# Substitutions in a minibinder against a putative phosphoglycerate mutase

The target is a putative phosphoglycerate mutase from Hyphomicrobiales.

Target sequence: MTKLPLIYLCRHGQTDWNAAARLQGQSDIPLNRTGEAQARRNGRYLANVLGAGGGTFDFVSSPMLRASATMRAIRREMGLEIDSFRTDERLMEIHFGDWQGYTVAELAKRFPEESARRKADKWNFQPPGAGAETYQSLAGRVAPVFRELVRPTIVVAHGGITRAFLNVFAGMSPAEASQADIPQDRILRASNGHFDWV

Starting binder sequence: MSEIKLRVKSTPVEGESGFDAEDFAEALEVAPKEFGGLSENGEFSIKAPADAFEDLSLEERLEKALERAIRNILIVAEDEKAIVEIEVEV

Computed backbone of the complex, before any changes:
Amino acid sequence: MTKLPLIYLCRHGQTDWNAAARLQGQSDIPLNRTGEAQARRNGRYLANVLGAGGGTFDFVSSPMLRASATMRAIRREMGLEIDSFRTDERLMEIHFGDWQGYTVAELAKRFPEESARRKADKWNFQPPGAGAETYQSLAGRVAPVFRELVRPTIVVAHGGITRAFLNVFAGMSPAEASQADIPQDRILRASNGHFDWV
Amino acid sequence: MSEIKLRVKSTPVEGESGFDAEDFAEALEVAPKEFGGLSENGEFSIKAPADAFEDLSLEERLEKALERAIRNILIVAEDEKAIVEIEVEV
């Protein structure tokens, strides 16, 4: 029986592509000023609730710039060595293939049939282009990362990773997880089979 | 209504350097573009983009955009150690 330890799952702070509603996927866009402020808020929260005990947590991040920068900001607020965390490539955001860099509006204009298919079933839609993923295949590569955790862990990753986590571990259907609001200024806490935003 | 207007005024926390309207506009102009933007005068025009929250009514999309804008304003203000006054014009 696989039981999750205490997990704090953080989405990276805002980027300019978040603010412009552009699909980022595995494009390596840095935090903007709001994103840095959000990362620091989440770090201050963890510092306040964990105190000195925060140093006993494991820390794992997506290797992408926006996620690692968020982890460094969090660790700085917690009074920890900012680079003393591991990365895991399985935590990289969903790859949107050729659609990376475009807004949903631009894509609906250029590719109306494909955009309608995505709107009807976001979870199973695969964008065109090399490396493109579905949320279903994302869930398959993400789930082992969390199942392998044996200690209380702070994880920094992406919106898609959080959707996959909620689907696999919190009982959300594909439809619910596709539509879930994943805030960048809050943290998903998973504790003893309970899931809440802090 | 098709947009919501906000006016944001900032004052530094006592003993801190100011975070003036120009700095605030710069920080927030990037952040809230998903649903609208801040002018250099500390005024937001919050709009519901046609392609976001497509399963929600216009009113609900405006409410979400306003909530996100206000949360971002407050987070930036806390980070920059400024007190903000937010006036909503409907």

All structures and outcomes here are computed predictions, and no binding has been measured.

## Design 1: E54D + E78N + D79S

E54D + E78N + D79S scores far below the parent sequence, here the starting binder, and is dropped. In the parent, binder D79 on helix 2 forms salt bridges with target R40 and R44, E78 grazes R44, and loop residue E54 rests against target K119. The variant cannot be placed reliably. Removing two negative charges beside the target's arginines is a plausible cause.

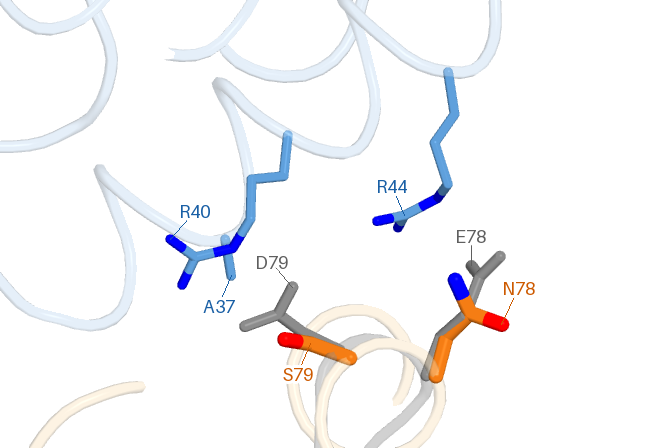
D79S and E78N are overlaid on the parent's pose near target A37, R40 and R44, with old side chains gray, new ones orange and target residues blue. Only one of the repeated predictions is pictured each time, with dashes for its possible hydrogen bonds; the discussion ignores those that don't recur across predictions.

## Design 2: E26D + A31G + E34V + D79P

E26D + A31G + E34V + D79P also scores far below the parent, which is kept. Binder E26 and A31, on helix 1, make only light contacts, while E34 shares a backbone hydrogen bond with target A19. No dependable pose emerges. Proline cannot replace the salt bridges of D79, and both proline and glycine tend to destabilize helices.

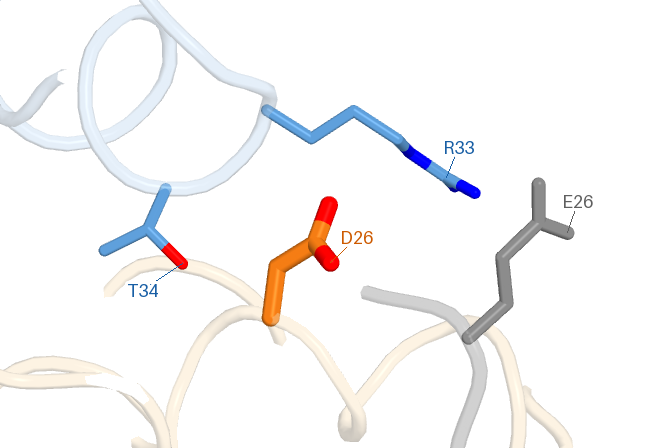
E26D is overlaid on the parent's pose beside target R33 and T34.

## Design 3: F19M + D51N + R71Y

With F19M + D51N + R71Y, the design scores far below the parent and is discarded. Binder loop residues F19 and D51 only brush the target, but R71 on helix 2 forms a salt bridge with target D185. The new pose is uncertain. Tyrosine would relieve the like-charge approach to target R186, but probably at the greater cost of that bridge.

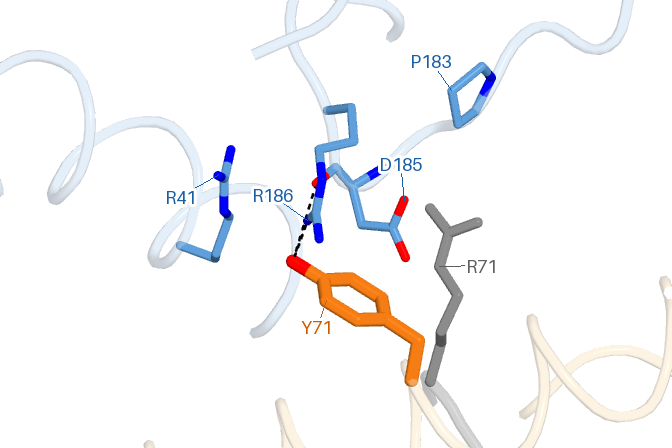
R71Y is shown with target R41, P183, D185 and R186.

## Design 4: D23S + K33R + D51N + R71K

D23S + K33R + D51N + R71K scores below the parent, which stays in place. Binder D23, K33 and D51 lightly touch target R33, A19 and V104, respectively, and the variant has no reliable placement. Lysine preserves the charge facing target D185, perhaps softening the decline, but lacks arginine's reach and broad hydrogen-bonding group. The other substitutions could also be responsible.

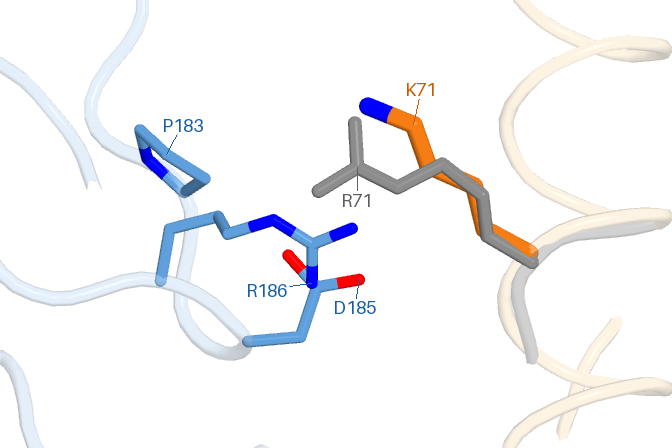
R71K is shown with target P183, D185 and R186.

## Design 5: V30K + E54M + I75L

V30K + E54M + I75L scores above the parent and becomes the new parent sequence. On helix 1, binder V30 only skims target D16, whereas lysine reaches it and forms a salt bridge. Binder M54 gives up the contact with target K119 and grazes Q179. L75 remains a nonpolar contact for target Q38 and D185, exchanging A37 for R41.

Elsewhere, binder R68 gains packing against target P183, and D79 loses its bridge to target R44. The new charge pair at D16 is an attractive explanation, but no substitution is tested alone.

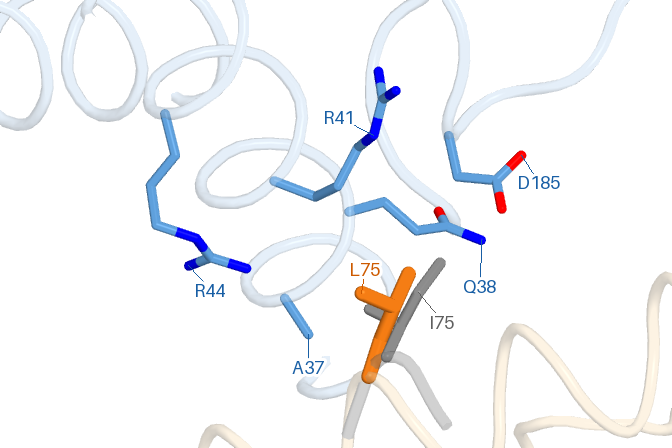
I75L is shown with target A37, Q38, R41, R44 and D185.

## Design 6: K33I + R71H + E78L + D79T

K33I + R71H + E78L + D79T scores far below the new parent and is set aside. In that parent, binder K33 lies against target A19, while R71, E78 and D79 pair with target D185, R44 and R40, respectively. Their replacements are neutral or, for histidine, mostly so. Losing these bridges together may explain why no convincing pose appears.

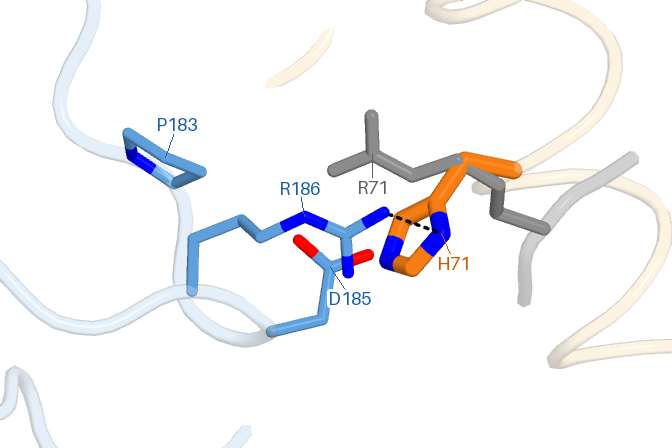
R71H is shown with target P183, D185 and R186.

## Design 7: D51M + R71Y + E80Q

For D51M + R71Y + E80Q, the result is far below the parent, which is retained. Binder D51 has only marginal contacts, but R71 and E80 form salt bridges with target D185 and R33. Tyrosine and glutamine can hydrogen bond but supply no charge, which may contribute to the unresolved pose.

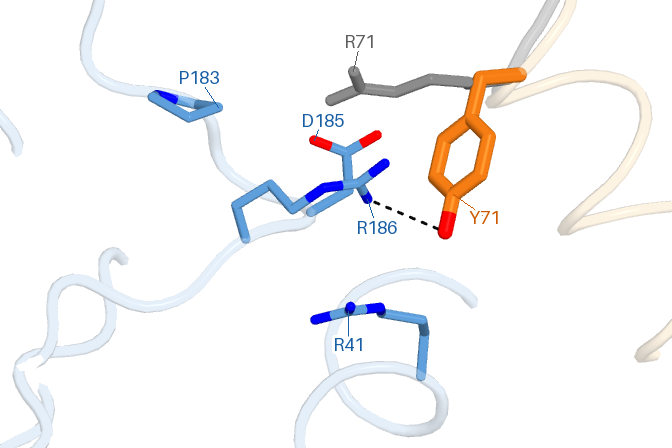
R71Y is shown among target R41, P183, D185 and R186.

## Design 8: K33Y + R71I + E80N

K33Y + R71I + E80N scores far below the parent and goes no further. The same two bridges lose their binder charges, and a bulky ring replaces the flexible lysine against target A19. The prediction does not settle on a pose. Isoleucine offers the carboxylate of target D185 no polar partner, a likely liability.

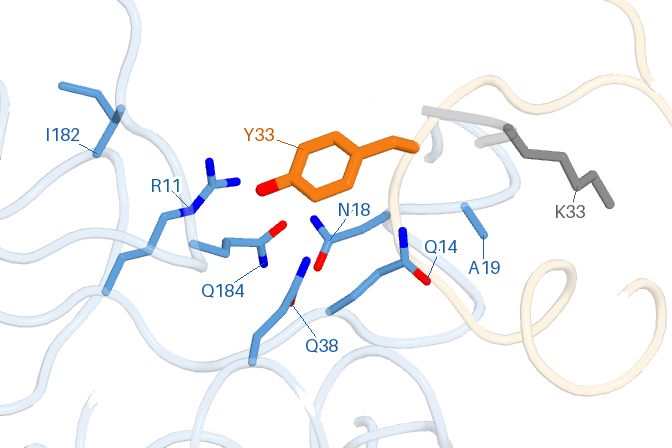
K33Y is overlaid on the parent's pose near target Q14, N18, A19 and Q184.

## Design 9: R68D + R71P + L75R + E80L

The combination R68D + R71P + L75R + E80L scores far below the parent and is rejected. All four sites lie on binder helix 2, and the variant's placement is unreliable. Aspartate at 68 would repel target D181, the former partner of R68. Proline may kink the helix, arginine at 75 brings positive charge toward target R41, and leucine at 80 cannot pair with target R33.

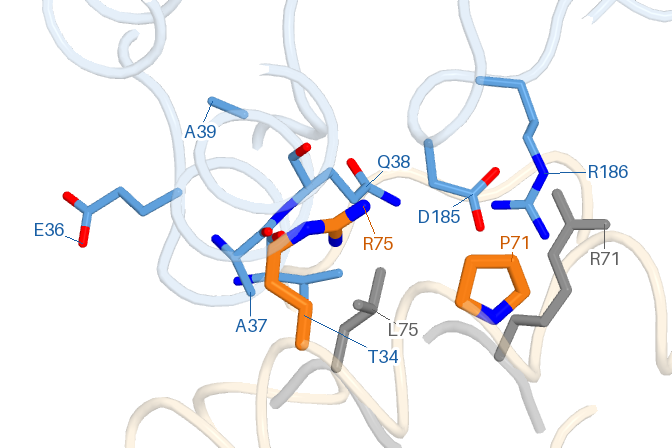
L75R and R71P are overlaid on the parent's pose near target A37, Q38, D185 and R186.

## Design 10: E34R + F53R + R68K

E34R + F53R + R68K leaves the parent in place, scoring far below it. Binder E34 lies loosely near target R11, while F53 packs against target D181 and R68 forms a salt bridge with it. Although both replacements near D181 are positive, no trustworthy pose results. Charge matching alone seems insufficient, and arginine at 34 may be repelled by target R11.

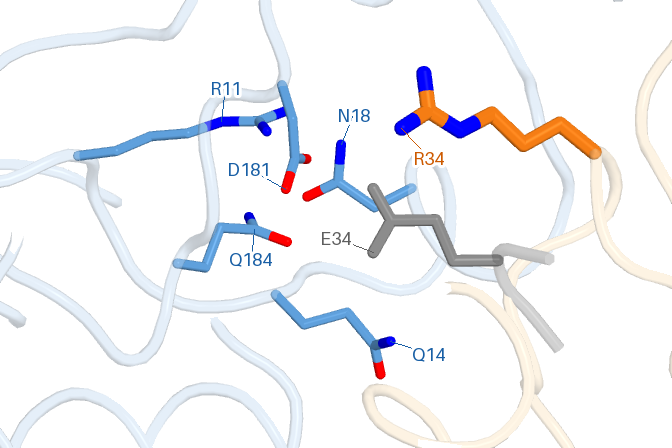
E34R is overlaid on the parent's pose near target R11, Q14, N18 and Q184.

## Design 11: E34R + A52P + F53Y

E34R + A52P + F53Y scores far below the parent and is not kept. Binder A52 brushes target Q179, next to the loop's F53 contact with target D181. Proline restricts the backbone and tyrosine adds a hydroxyl, so either could disturb this loop. With the pose undetermined and E34R present again, the cause remains open.

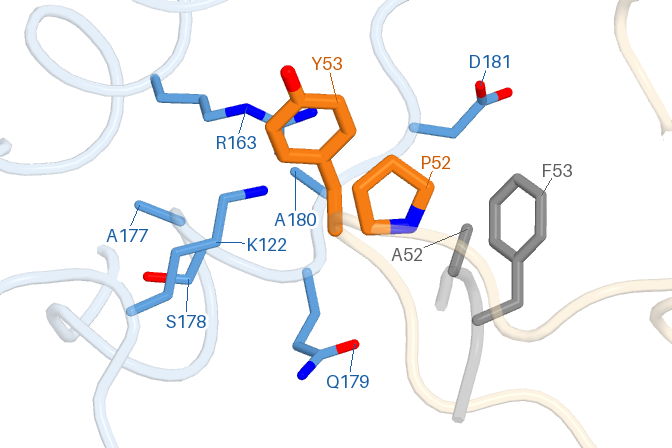
F53Y and A52P are overlaid on the parent's pose near target K122, Q179 and D181.

## Design 12: V13E + K30Q + L38G + L75I

V13E + K30Q + L38G + L75I scores above the parent and replaces it. Binder Q30 trades the salt bridge with target D16 for a hydrogen bond, packs against target N32 and bonds to the backbone of R33. An amide can both donate and accept hydrogen bonds, which may suit this polar site. Restored I75 again contacts target A37 in place of R41.

Binder D51 now packs against target V104, M54 gains a backbone hydrogen bond to Q179, and D79 recovers its bridge to R44. Binder E78 loses that bridge, and D23 its packing on target R33. Binder positions 13 and 38 make no persistent target contact before or after, so contacts cannot explain any effect they have.

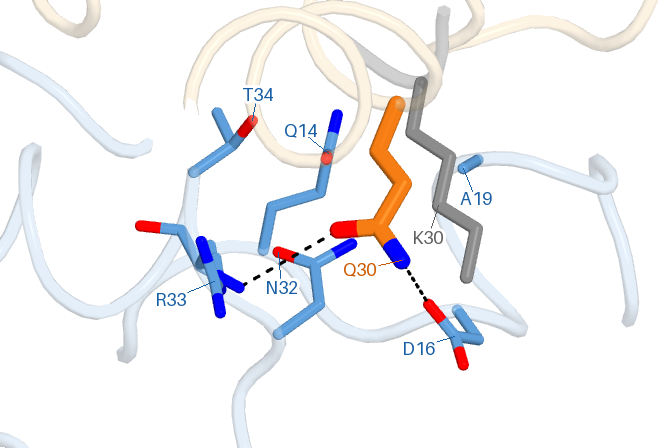
K30Q is shown with target D16, N32, R33 and T34.

## Design 13: D23N + F35K + F53Y + R71Y

D23N + F35K + F53Y + R71Y scores far below this parent and is dropped. Binder D23 and F35 touch the target lightly, while F53 packs on target D181 and makes a backbone hydrogen bond to Q179. The variant's position is unclear. Tyrosine at 71 again removes the charge facing target D185, so the decline cannot be assigned to F53Y.

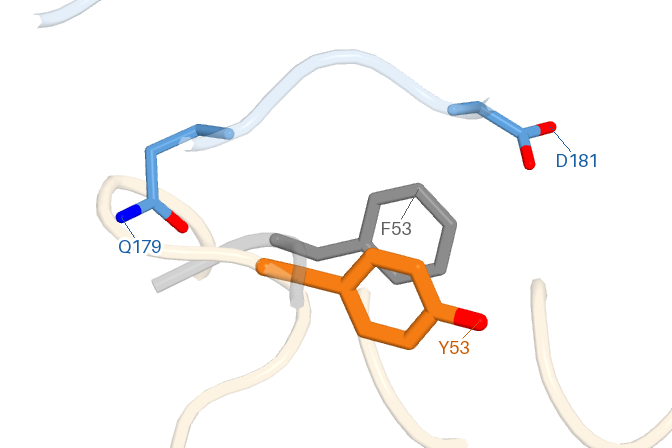
F53Y is overlaid on the parent's pose beside target Q179 and D181.

## Design 14: G36E + F53D + D79E

With G36E + F53D + D79E, the design scores far below the parent, which carries on. Binder G36 shares a backbone hydrogen bond with target A19, an approach that a side chain might hinder. Aspartate at 53 puts like charge beside target D181, and glutamate lengthens the acid facing target R40 and R44. Any of these could underlie the lack of a credible pose.

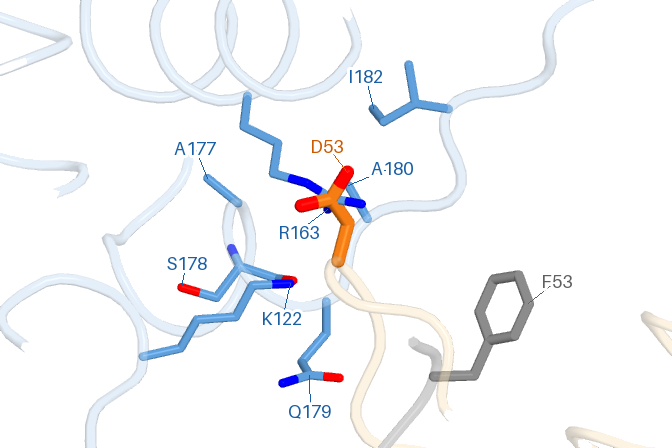
F53D is overlaid on the parent's pose near target K122, R163 and Q179.

## Design 15: A50E + M54E + E80Y

A50E + M54E + E80Y scores above the parent and is carried forward. Restored binder E54 keeps methionine's packing and backbone bond with target Q179 and adds another hydrogen bond, plausibly because a carboxylate suits that amide. Binder E50 only grazes target V104 and A105, where alanine packed against V104. Y80 brushes target R33, while E80 had no lasting contact in the parent.

Binder E26 gains packing on target R33, and Q30 bonds to the backbone of target T34, although binder N72 loses its packing there. The improvement may be spread across these changes.

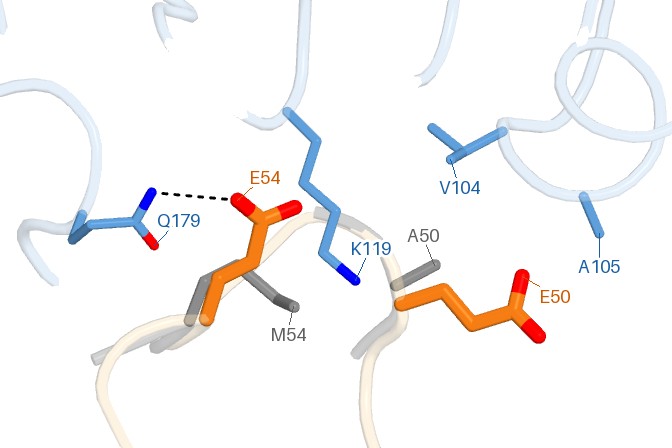
M54E and A50E are shown with target V104, A105, K119 and Q179.

## Design 16: A31L + E34D + R71K + D79F

A31L + E34D + R71K + D79F scores far below the parent and is discarded. Binder A31 makes a backbone hydrogen bond to target T34, where leucine may crowd, while E34 makes only glancing contacts. Lysine shortens the partner of target D185, and phenylalanine cannot form the bridges to target R40 and R44. No well-defined pose is found.

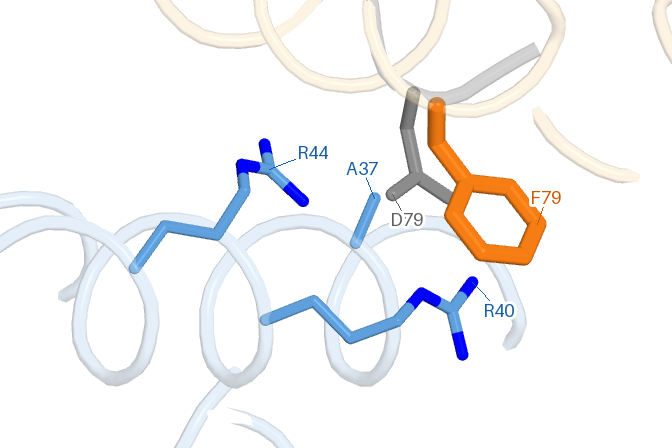
D79F is overlaid on the parent's pose beside target A37, R40 and R44.

## What the predictions favor

Design 15 is the best overall and scores far above the start, with a confidently predicted interface. Its net substitutions are V13E + V30Q + L38G + A50E + E80Y.

Final binder sequence: MSEIKLRVKSTPEEGESGFDAEDFAEALEQAPKEFGGGSENGEFSIKAPEDAFEDLSLEERLEKALERAIRNILIVAEDYKAIVEIEVEV

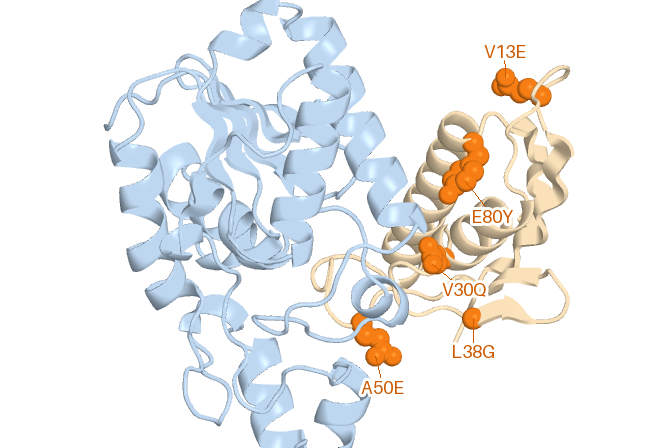
The final complex shows the target in pale blue, the binder in pale orange and side chains that differ from the start as orange spheres.

On binder helix 2, the predictions favor arginines at 68 and 71 for target D181 and D185, and aspartate at 79 for target R40 and R44. Between them, N72 hydrogen bonds to target Q38, V76 packs on T34, and position 75 suits isoleucine or leucine.

On helix 1, acidic D23 and E26 pair with target R33, and position 30 appears to suit a long polar side chain, with glutamine reaching the target backbone. Small A31 and G36 make backbone bonds to target T34 and A19. In the binder loop, D51 pairs with target R118 and K122, F53 packs on D181, and E54 bonds to Q179.

Every design that replaces R71, D79 or F53 scores below its parent, even with conservative replacements, although other substitutions always accompany them. The predictions therefore favor keeping these residues and avoiding prolines in helix 2, like charges across the interface, and extra bulk at close backbone contacts.